The target was nitrogen regulatory protein P-II from Clostridium.

Target sequence: MELLVTILEENENIEDIMLEFTKLGIKGSTIIDSQGMANILSECEEFNLFSSLKLLMNDGRAQKKTILTVLKSDMVDSAIKAIKSVVKDLDAPGGGIIFTVPVGRVEGIPL

Starting nanobody, numbered sequentially along the chain: QVQLVESGGGLVQAGGSLRLSCAASGFTVSTAVNAWYRQAPGKQRELVAAIRTSGSLKYADFVKGRFTISRGNAKNTVYLQMNSLSVEDTAVYYCATTIKYPGFPYLFYWGQGTQVTVSS

Folding the sequences together gives this model.
């Protein structure tokens, strides 16, 4: 078992990822709101003038969604491919990050 | 508890139409992502159509305007209107939903499936 960690922006990509995970037979995922450094700087007093200019750019928020999915190791490659089919180039600015963590013991209902 | 019950499948001649229904209980369809998937013999399961929580729609390329997904909110039901059917549309069709729970993750639920068979 592995914990697949996916850190992304934008809620609309999340639901499309959920559609792909459903297709793969994944039972569920936990989604956490998280915050990037750019969001913290835009709320600083000295950056408030810069934040006004960010309204012209239509999205000044650096908030991120973290998707946590516990799955079998043999499903990891399929899940990553599914995420990449929804999300634009991860290497581009704001693209996101995907990594895995080994899980030793799982208890409870399937996610 | 969440249940999804599909109906409306059956045998239809090519060029014909069917309307699939997915009666939902245990949640409100308008607050969830609703989708139809299909699986033909020997093939992988594939997305047919979805309605996102925003109400925006997603269709697979093979649908080519022939199918329409919709919600009947008063009946808490998700529909798939299927027109201009061909033999390639023969499959088991599954209703699925993604529900966000307070304090919990999104959970995915499936119906039992309904058979659609298109004869030439």
């Amino acid at each position: 078992m592995e914990l697949l960690v996916t850190i992304l922006e934008e809620n609309e990509n999340i639901e499309d990822i959920m559609l792909e995970f459903t297709k793969l037979g994944i039972k569920g995922s936990t989604i956490i709101d998280s915050q990037g450094m750019a969001n913290i700087l835009s709320e600083c007093e000295e950056f408030n003038l810069f934040s006004s200019l960010k309204l012209l750019m239509n999205d000044g928020r650096a908030q991120k969604k973290t998707i946590l999915t516990v799955l079998k190791s043999d499903m990891v490659d399929s899940a990553i491919k599914a995420i990449k089919s929804v999300v634009k180039d991860l290497d581009a600015p704001g693209g996101g990050i995907i990594f895995t963590v080994p899980v030793g013991r799982v208890e409870g209902i399937p996610l | 508890q969440v249940q999804l019950v599909e109906s409306g499948g059956g045998l239809v001649q090519a060029g014909g139409s069917l309307r699939l229904s997915c009666a939902a209980s245990g949640f409100t369809v308008s607050t969830a992502v609703n989708a139809w998937y299909r699986q033909a013999p020997g093939k992988q399961r594939e997305l047919v159509a979805a309605i996102r929580t925003s109400g925006s729609l997603k269709y697979a390329d093979f649908v080519k305007g022939r199918f329409t997904i919709s919600r009947g909110n008063a009946k808490n039901t998700v529909y798939l209107q299927m027109n201009s059917l061909s033999v390639e549309d023969t499959a088991v069709y599954y209703c699925a939903t993604t529900i966000k729970y307070p304090g919990f993750p999104y959970l995915f639920y499936w119906g039992q499936g309904t058979q659609v068979t298109v004869s030439s």

All structures and binding changes described here were computed from a prediction of each variant's interface, and none was measured.

Leucine in place of Ala35, in the nanobody's CDR1, was predicted to weaken binding greatly relative to the starting design. Alanine had only grazed Leu19 on a target helix, and with leucine the nanobody could not be placed reliably. There was probably too little room for the larger side chain.

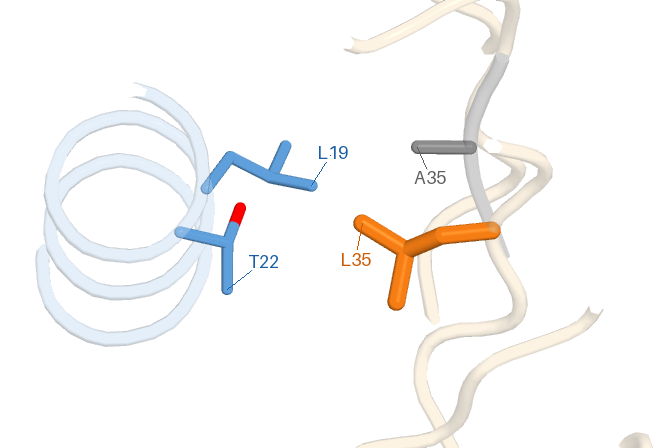
Leucine in place of Ala35, with the old side chain in gray, the new one in orange and target Leu19 and Thr22 in blue. The close-ups each come from a single predicted structure, whose polar contacts are dashed; a bond that most other predictions lack is treated as absent in the text.

Glycine in place of Phe104, in CDR3, was computed to be favorable, and this variant became the working design. Neither residue made a consistent contact with the target, so the contacts did not explain the gain. Glycine's flexibility may have helped the loop settle.

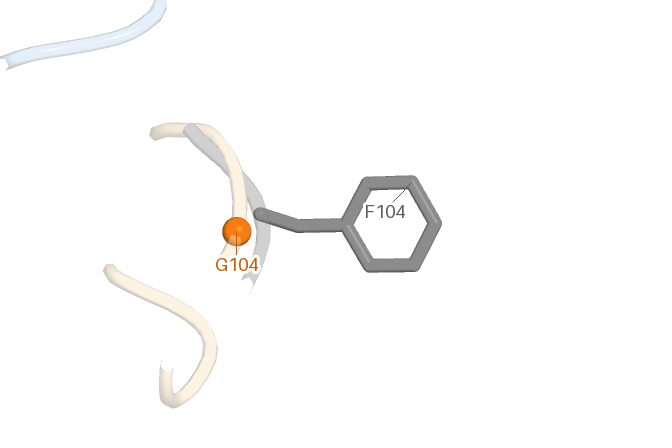
Glycine in place of Phe104, with no target residue near enough to be drawn.

With asparagine in place of Thr53, in CDR2, binding was predicted to weaken. Threonine had rested against target Glu15 and hydrogen-bonded to it through both backbone and side chain. Asparagine kept only the backbone bond, suggesting that the small hydroxyl-bearing side chain fitted this carboxylate better.

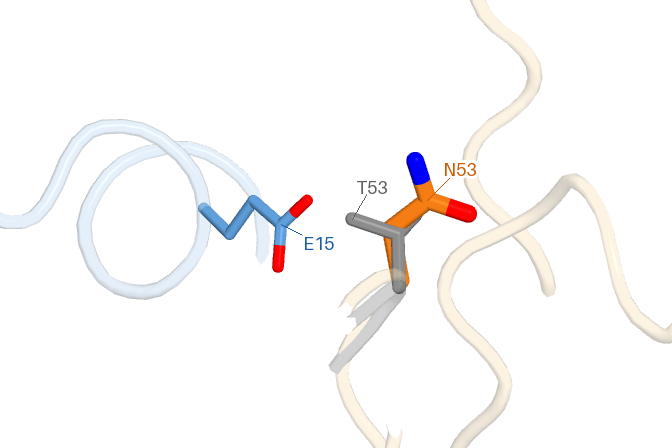
Asparagine in place of Thr53, shown with target Glu15.

Tyrosine in place of Val33, in CDR1, was computed to be strongly unfavorable. Valine had nestled against target Glu15 and Leu19, a helical turn apart, whereas the variant had no dependable bound arrangement. The aromatic ring was probably too large for that space.

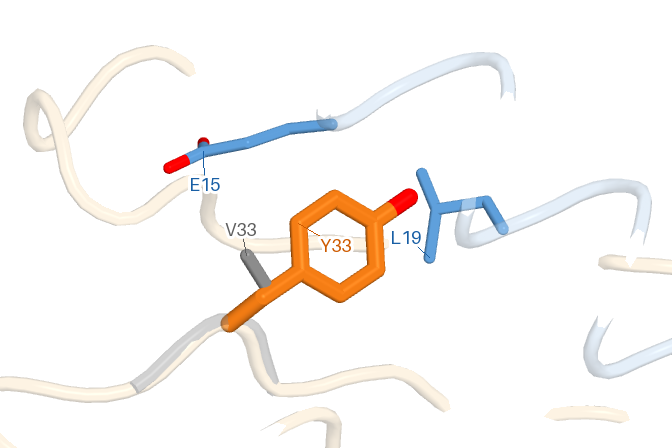
Tyrosine in place of Val33, laid onto the working design's pose beside target Glu15 and Leu19.

Methionine in place of Thr98, in CDR3, left predicted binding about the same and was not carried forward. Threonine had lain against target Met18, and methionine reached Leu19 as well. This hydrophobic patch seemed to accept a flexible nonpolar chain without rewarding the added contact.

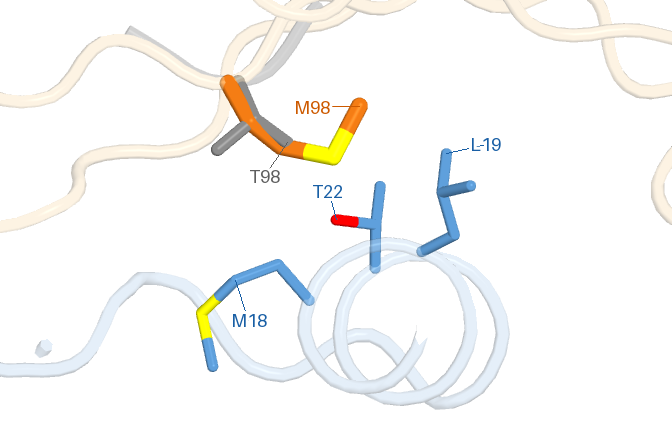
Methionine in place of Thr98, shown with target Met18, Leu19 and Thr22.

Glutamate in place of Leu107, also in CDR3, was predicted to weaken binding sharply. Leucine had only brushed target Lys27 and Gly28, and glutamate held no stable contact. The neighboring nanobody residue Phe108 also lost its packing against target Thr22 and its backbone hydrogen bond with Lys27. Leu107 may therefore have mattered mainly by keeping the loop in shape.

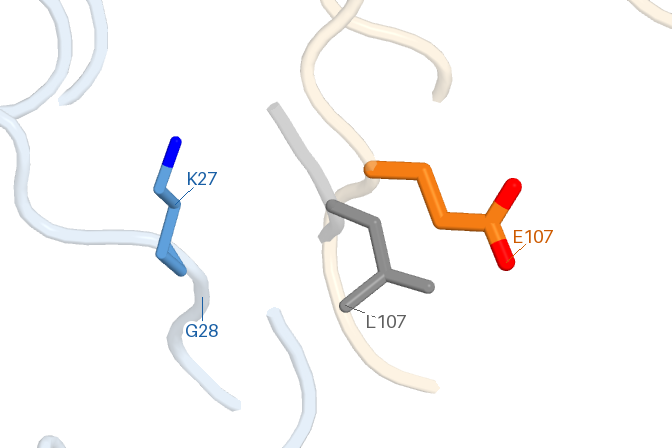
Glutamate in place of Leu107, shown with target Lys27 and Gly28.

Histidine in place of Leu107 was computed to be highly unfavorable too. Leucine's light contact with target Lys27 and Gly28 gave way to a complex that could not be modelled with confidence. Both polar replacements pointed to a need for a hydrophobic side chain to support CDR3.

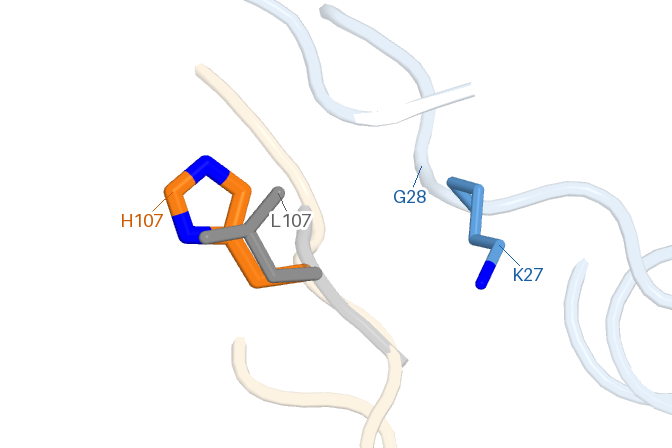
Histidine in place of Leu107, shown with target Lys27 and Gly28.

For lysine in place of Val33, the prediction was much weaker binding. Target Glu15 and Asp16 offered negative charge nearby, yet no reliable pose emerged. Any attraction apparently could not make up for losing valine's compact fit against Glu15 and Leu19.

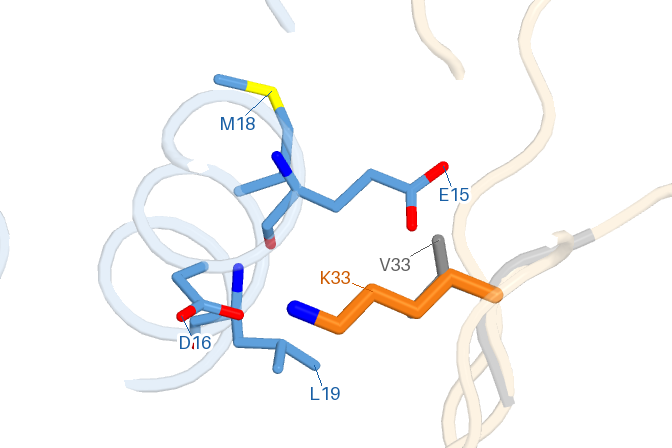
Lysine in place of Val33, laid onto the working design's pose beside target Glu15, Asp16, Met18 and Leu19.

Methionine in place of Lys58, in CDR2, was computed to be unfavorable. In the working design, lysine formed a salt bridge with target Asp16, while methionine merely skimmed Asp16 and Leu19. As both side chains are long and flexible, the missing charge was the likely cause.

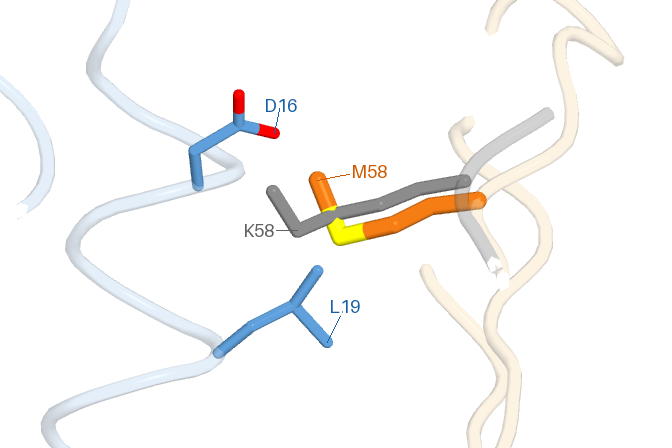
Methionine in place of Lys58, shown with target Asp16 and Leu19.

Lysine in place of Thr53 was predicted to weaken binding. It still lay against target Glu15 and formed a salt bridge with it, but threonine's backbone and side-chain hydrogen bonds were gone. Together with the asparagine variant, this suggested that close hydrogen-bond geometry counted for more here than polarity or opposite charge alone.

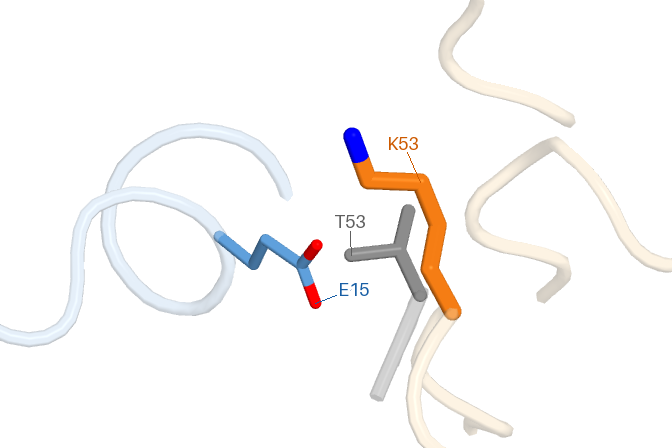
Lysine in place of Thr53, shown with target Glu15.

The variant with glutamate in place of Thr98 was computed to be strongly unfavorable. Threonine had sat against target Met18, and with glutamate the nanobody's position became uncertain. Since the long methionine had been tolerated, burying a negative charge beside Met18 and Leu19 was a likelier problem than length.

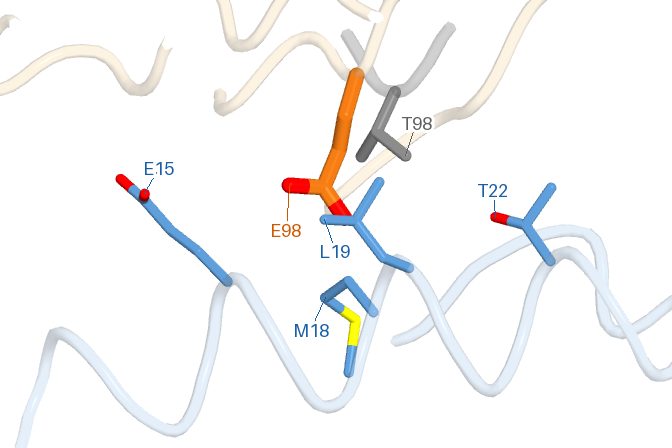
Glutamate in place of Thr98, shown with target Glu15, Met18, Leu19 and Thr22.

Arginine in place of Val33 was predicted to weaken binding severely. No trustworthy arrangement replaced valine's packing against target Glu15 and Leu19. As with lysine, a long charged side chain seemed ill suited to this close approach to the helix.

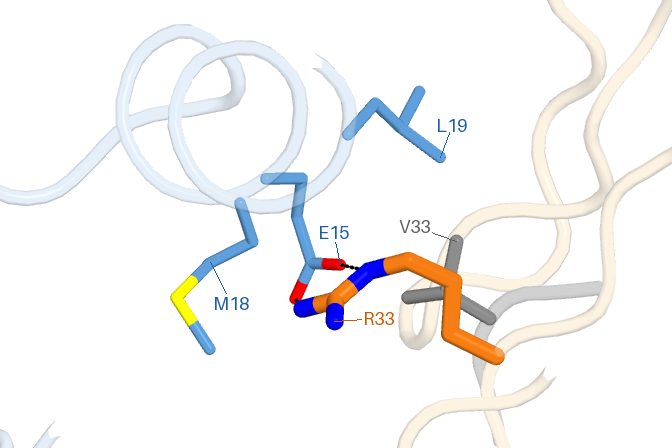
Arginine in place of Val33, shown with target Glu15, Met18 and Leu19.

With histidine in place of Val33, the computed effect was again very unfavorable, and the bound position was poorly defined. Every replacement tried here was larger and more polar than valine, so either property could have spoiled the fit against target Glu15 and Leu19.

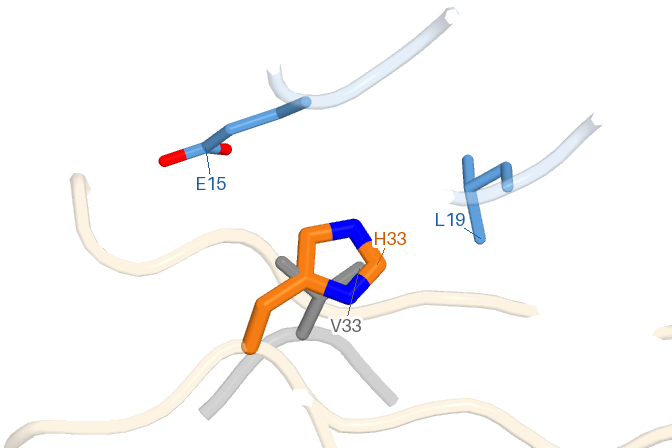
Histidine in place of Val33, shown with target Glu15 and Leu19.

Valine in place of Thr98 was computed to be unfavorable. Both residues leaned on target Met18, so the contacts did not account for the difference. Losing the hydroxyl was not a full explanation either, because methionine also lacks it and had been neutral.

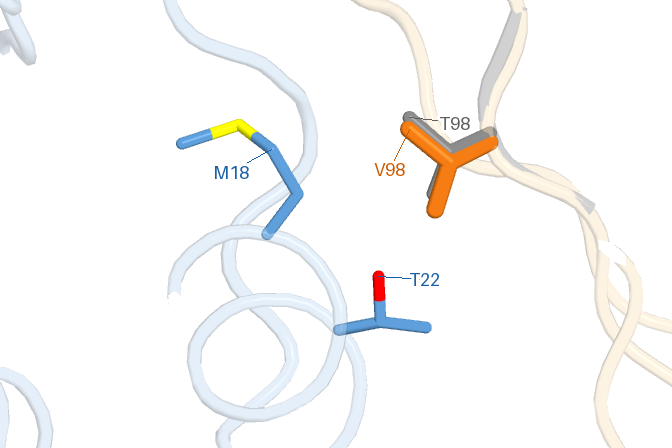
Valine in place of Thr98, shown with target Met18 and Thr22.

Putting isoleucine in place of Lys58 was predicted to weaken binding. The salt bridge to target Asp16 was exchanged for glancing contact with Asp16 and Leu19. This repeated the methionine result and supported a role for the positive charge.

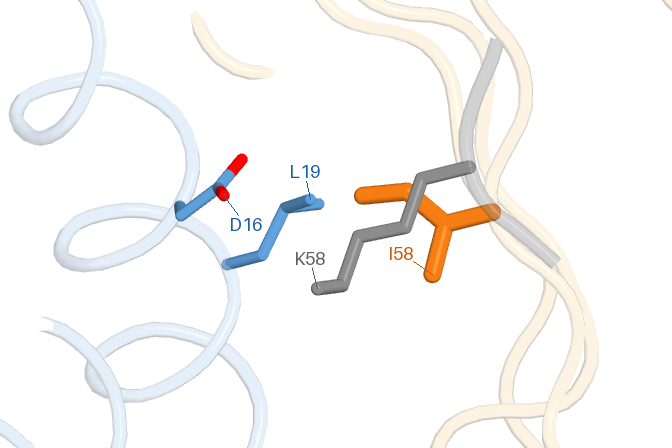
Isoleucine in place of Lys58, shown with target Asp16 and Leu19.

Leucine in place of Pro105, in CDR3, was predicted to strengthen binding, and it joined Gly104 in the working design. Both residues made only faint contact with Ser29 and Thr30 on a target strand, leaving the gain unexplained by contacts. Removing proline's backbone constraint may have let the loop lie more easily along that strand.

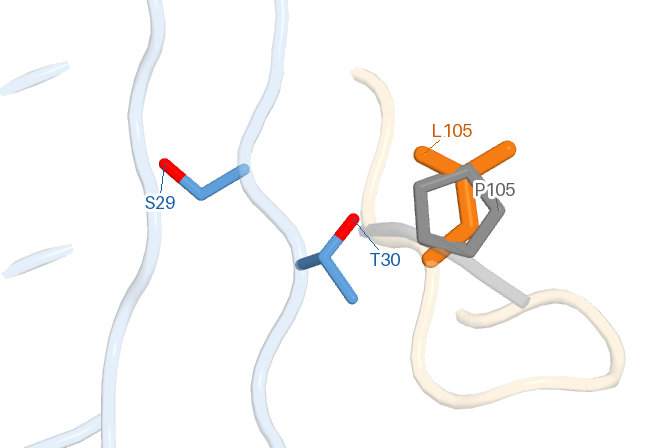
Leucine in place of Pro105, shown with target Ser29 and Thr30.

Alanine in place of Phe108, in CDR3, was computed to be favorable and was carried forward. The ring had pressed against target Met18, Phe21, Thr22, Ile26, Lys27 and Gly28. Alanine kept only the packing against Thr22 and the backbone hydrogen bond with Lys27, while nanobody Thr98 gained a hydrogen bond to Thr22. Despite its broad contact, the ring may have kept the surfaces from seating closely.

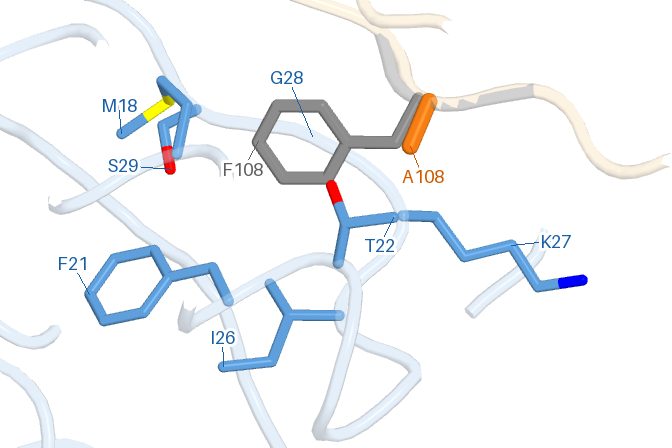
Alanine in place of Phe108, shown with target Met18, Phe21, Thr22 and Ile26 through Ser29.

With asparagine in place of Arg52, in CDR2, binding was predicted to weaken. Arginine had formed a salt bridge with target Asp16, whereas asparagine touched and hydrogen-bonded to Glu15. Nanobody Thr53 lost its backbone bond and packing with Glu15, and Tyr106 lost its packing against target Met18. The shorter, neutral residue thus appeared to cost a charge pair and unsettle other contacts.

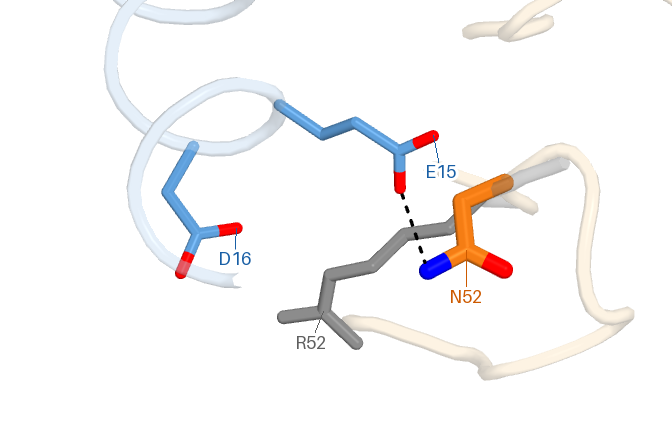
Asparagine in place of Arg52, shown with target Glu15 and Asp16.

The best design overall carried glycine in place of Phe104, leucine in place of Pro105 and alanine in place of Phe108. Together, these substitutions were predicted to strengthen binding greatly over the starting nanobody.

Its sequence was: QVQLVESGGGLVQAGGSLRLSCAASGFTVSTAVNAWYRQAPGKQRELVAAIRTSGSLKYADFVKGRFTISRGNAKNTVYLQMNSLSVEDTAVYYCATTIKYPGGLYLAYWGQGTQVTVSS

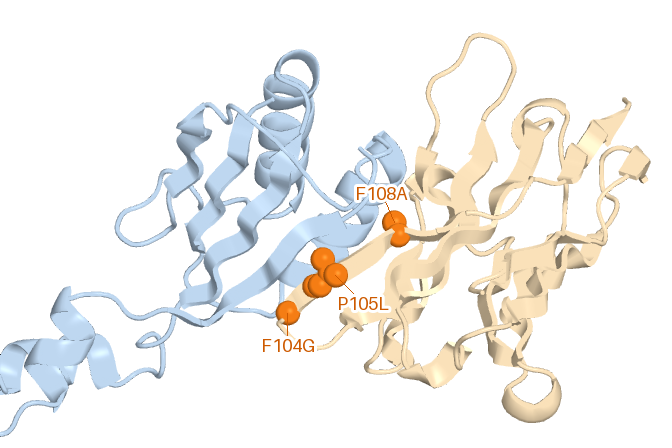
The whole final complex, with the target in pale blue, the nanobody in pale orange and the side chains that differ from the start as orange spheres.

Along the target's helix, the predictions favored small nonpolar nanobody residues facing Leu19, as in Val33 and Ala35, with Ala50 also in contact. The helix's acidic residues were best met by Thr53 hydrogen-bonding to Glu15 and Arg52 pairing with Asp16. Lys58 was also preferred to nonpolar replacements, although its salt bridge was not among the final model's contacts. Thr98 lay against target Met18 and hydrogen-bonded to Thr22. The framework aromatics Tyr37 and Trp110, never varied, covered Thr22, and Tyr37 also bonded to the backbone of Leu19.

Along the target's strand and adjoining loop, the predictions favored backbone pairing by CDR3. In the confidently modelled final complex, nanobody Gly104, Tyr106 and Ala108 made backbone hydrogen bonds with target Ile31, Ser29 and Lys27, respectively. Tyr106 also rested on target Met18 and Ile31, and Leu105 on target Ile109. Small residues did better than phenylalanine at 104 and 108, and leucine was preferred at 105 and 107.

The changes to avoid most, by these predictions, were bulkier residues at nanobody positions 33 and 35, a negative charge at 98 and polar residues at 107. Removing the positive charge at 52 or 58, or the threonine hydrogen bonding at 53, carried a smaller but clear computed cost.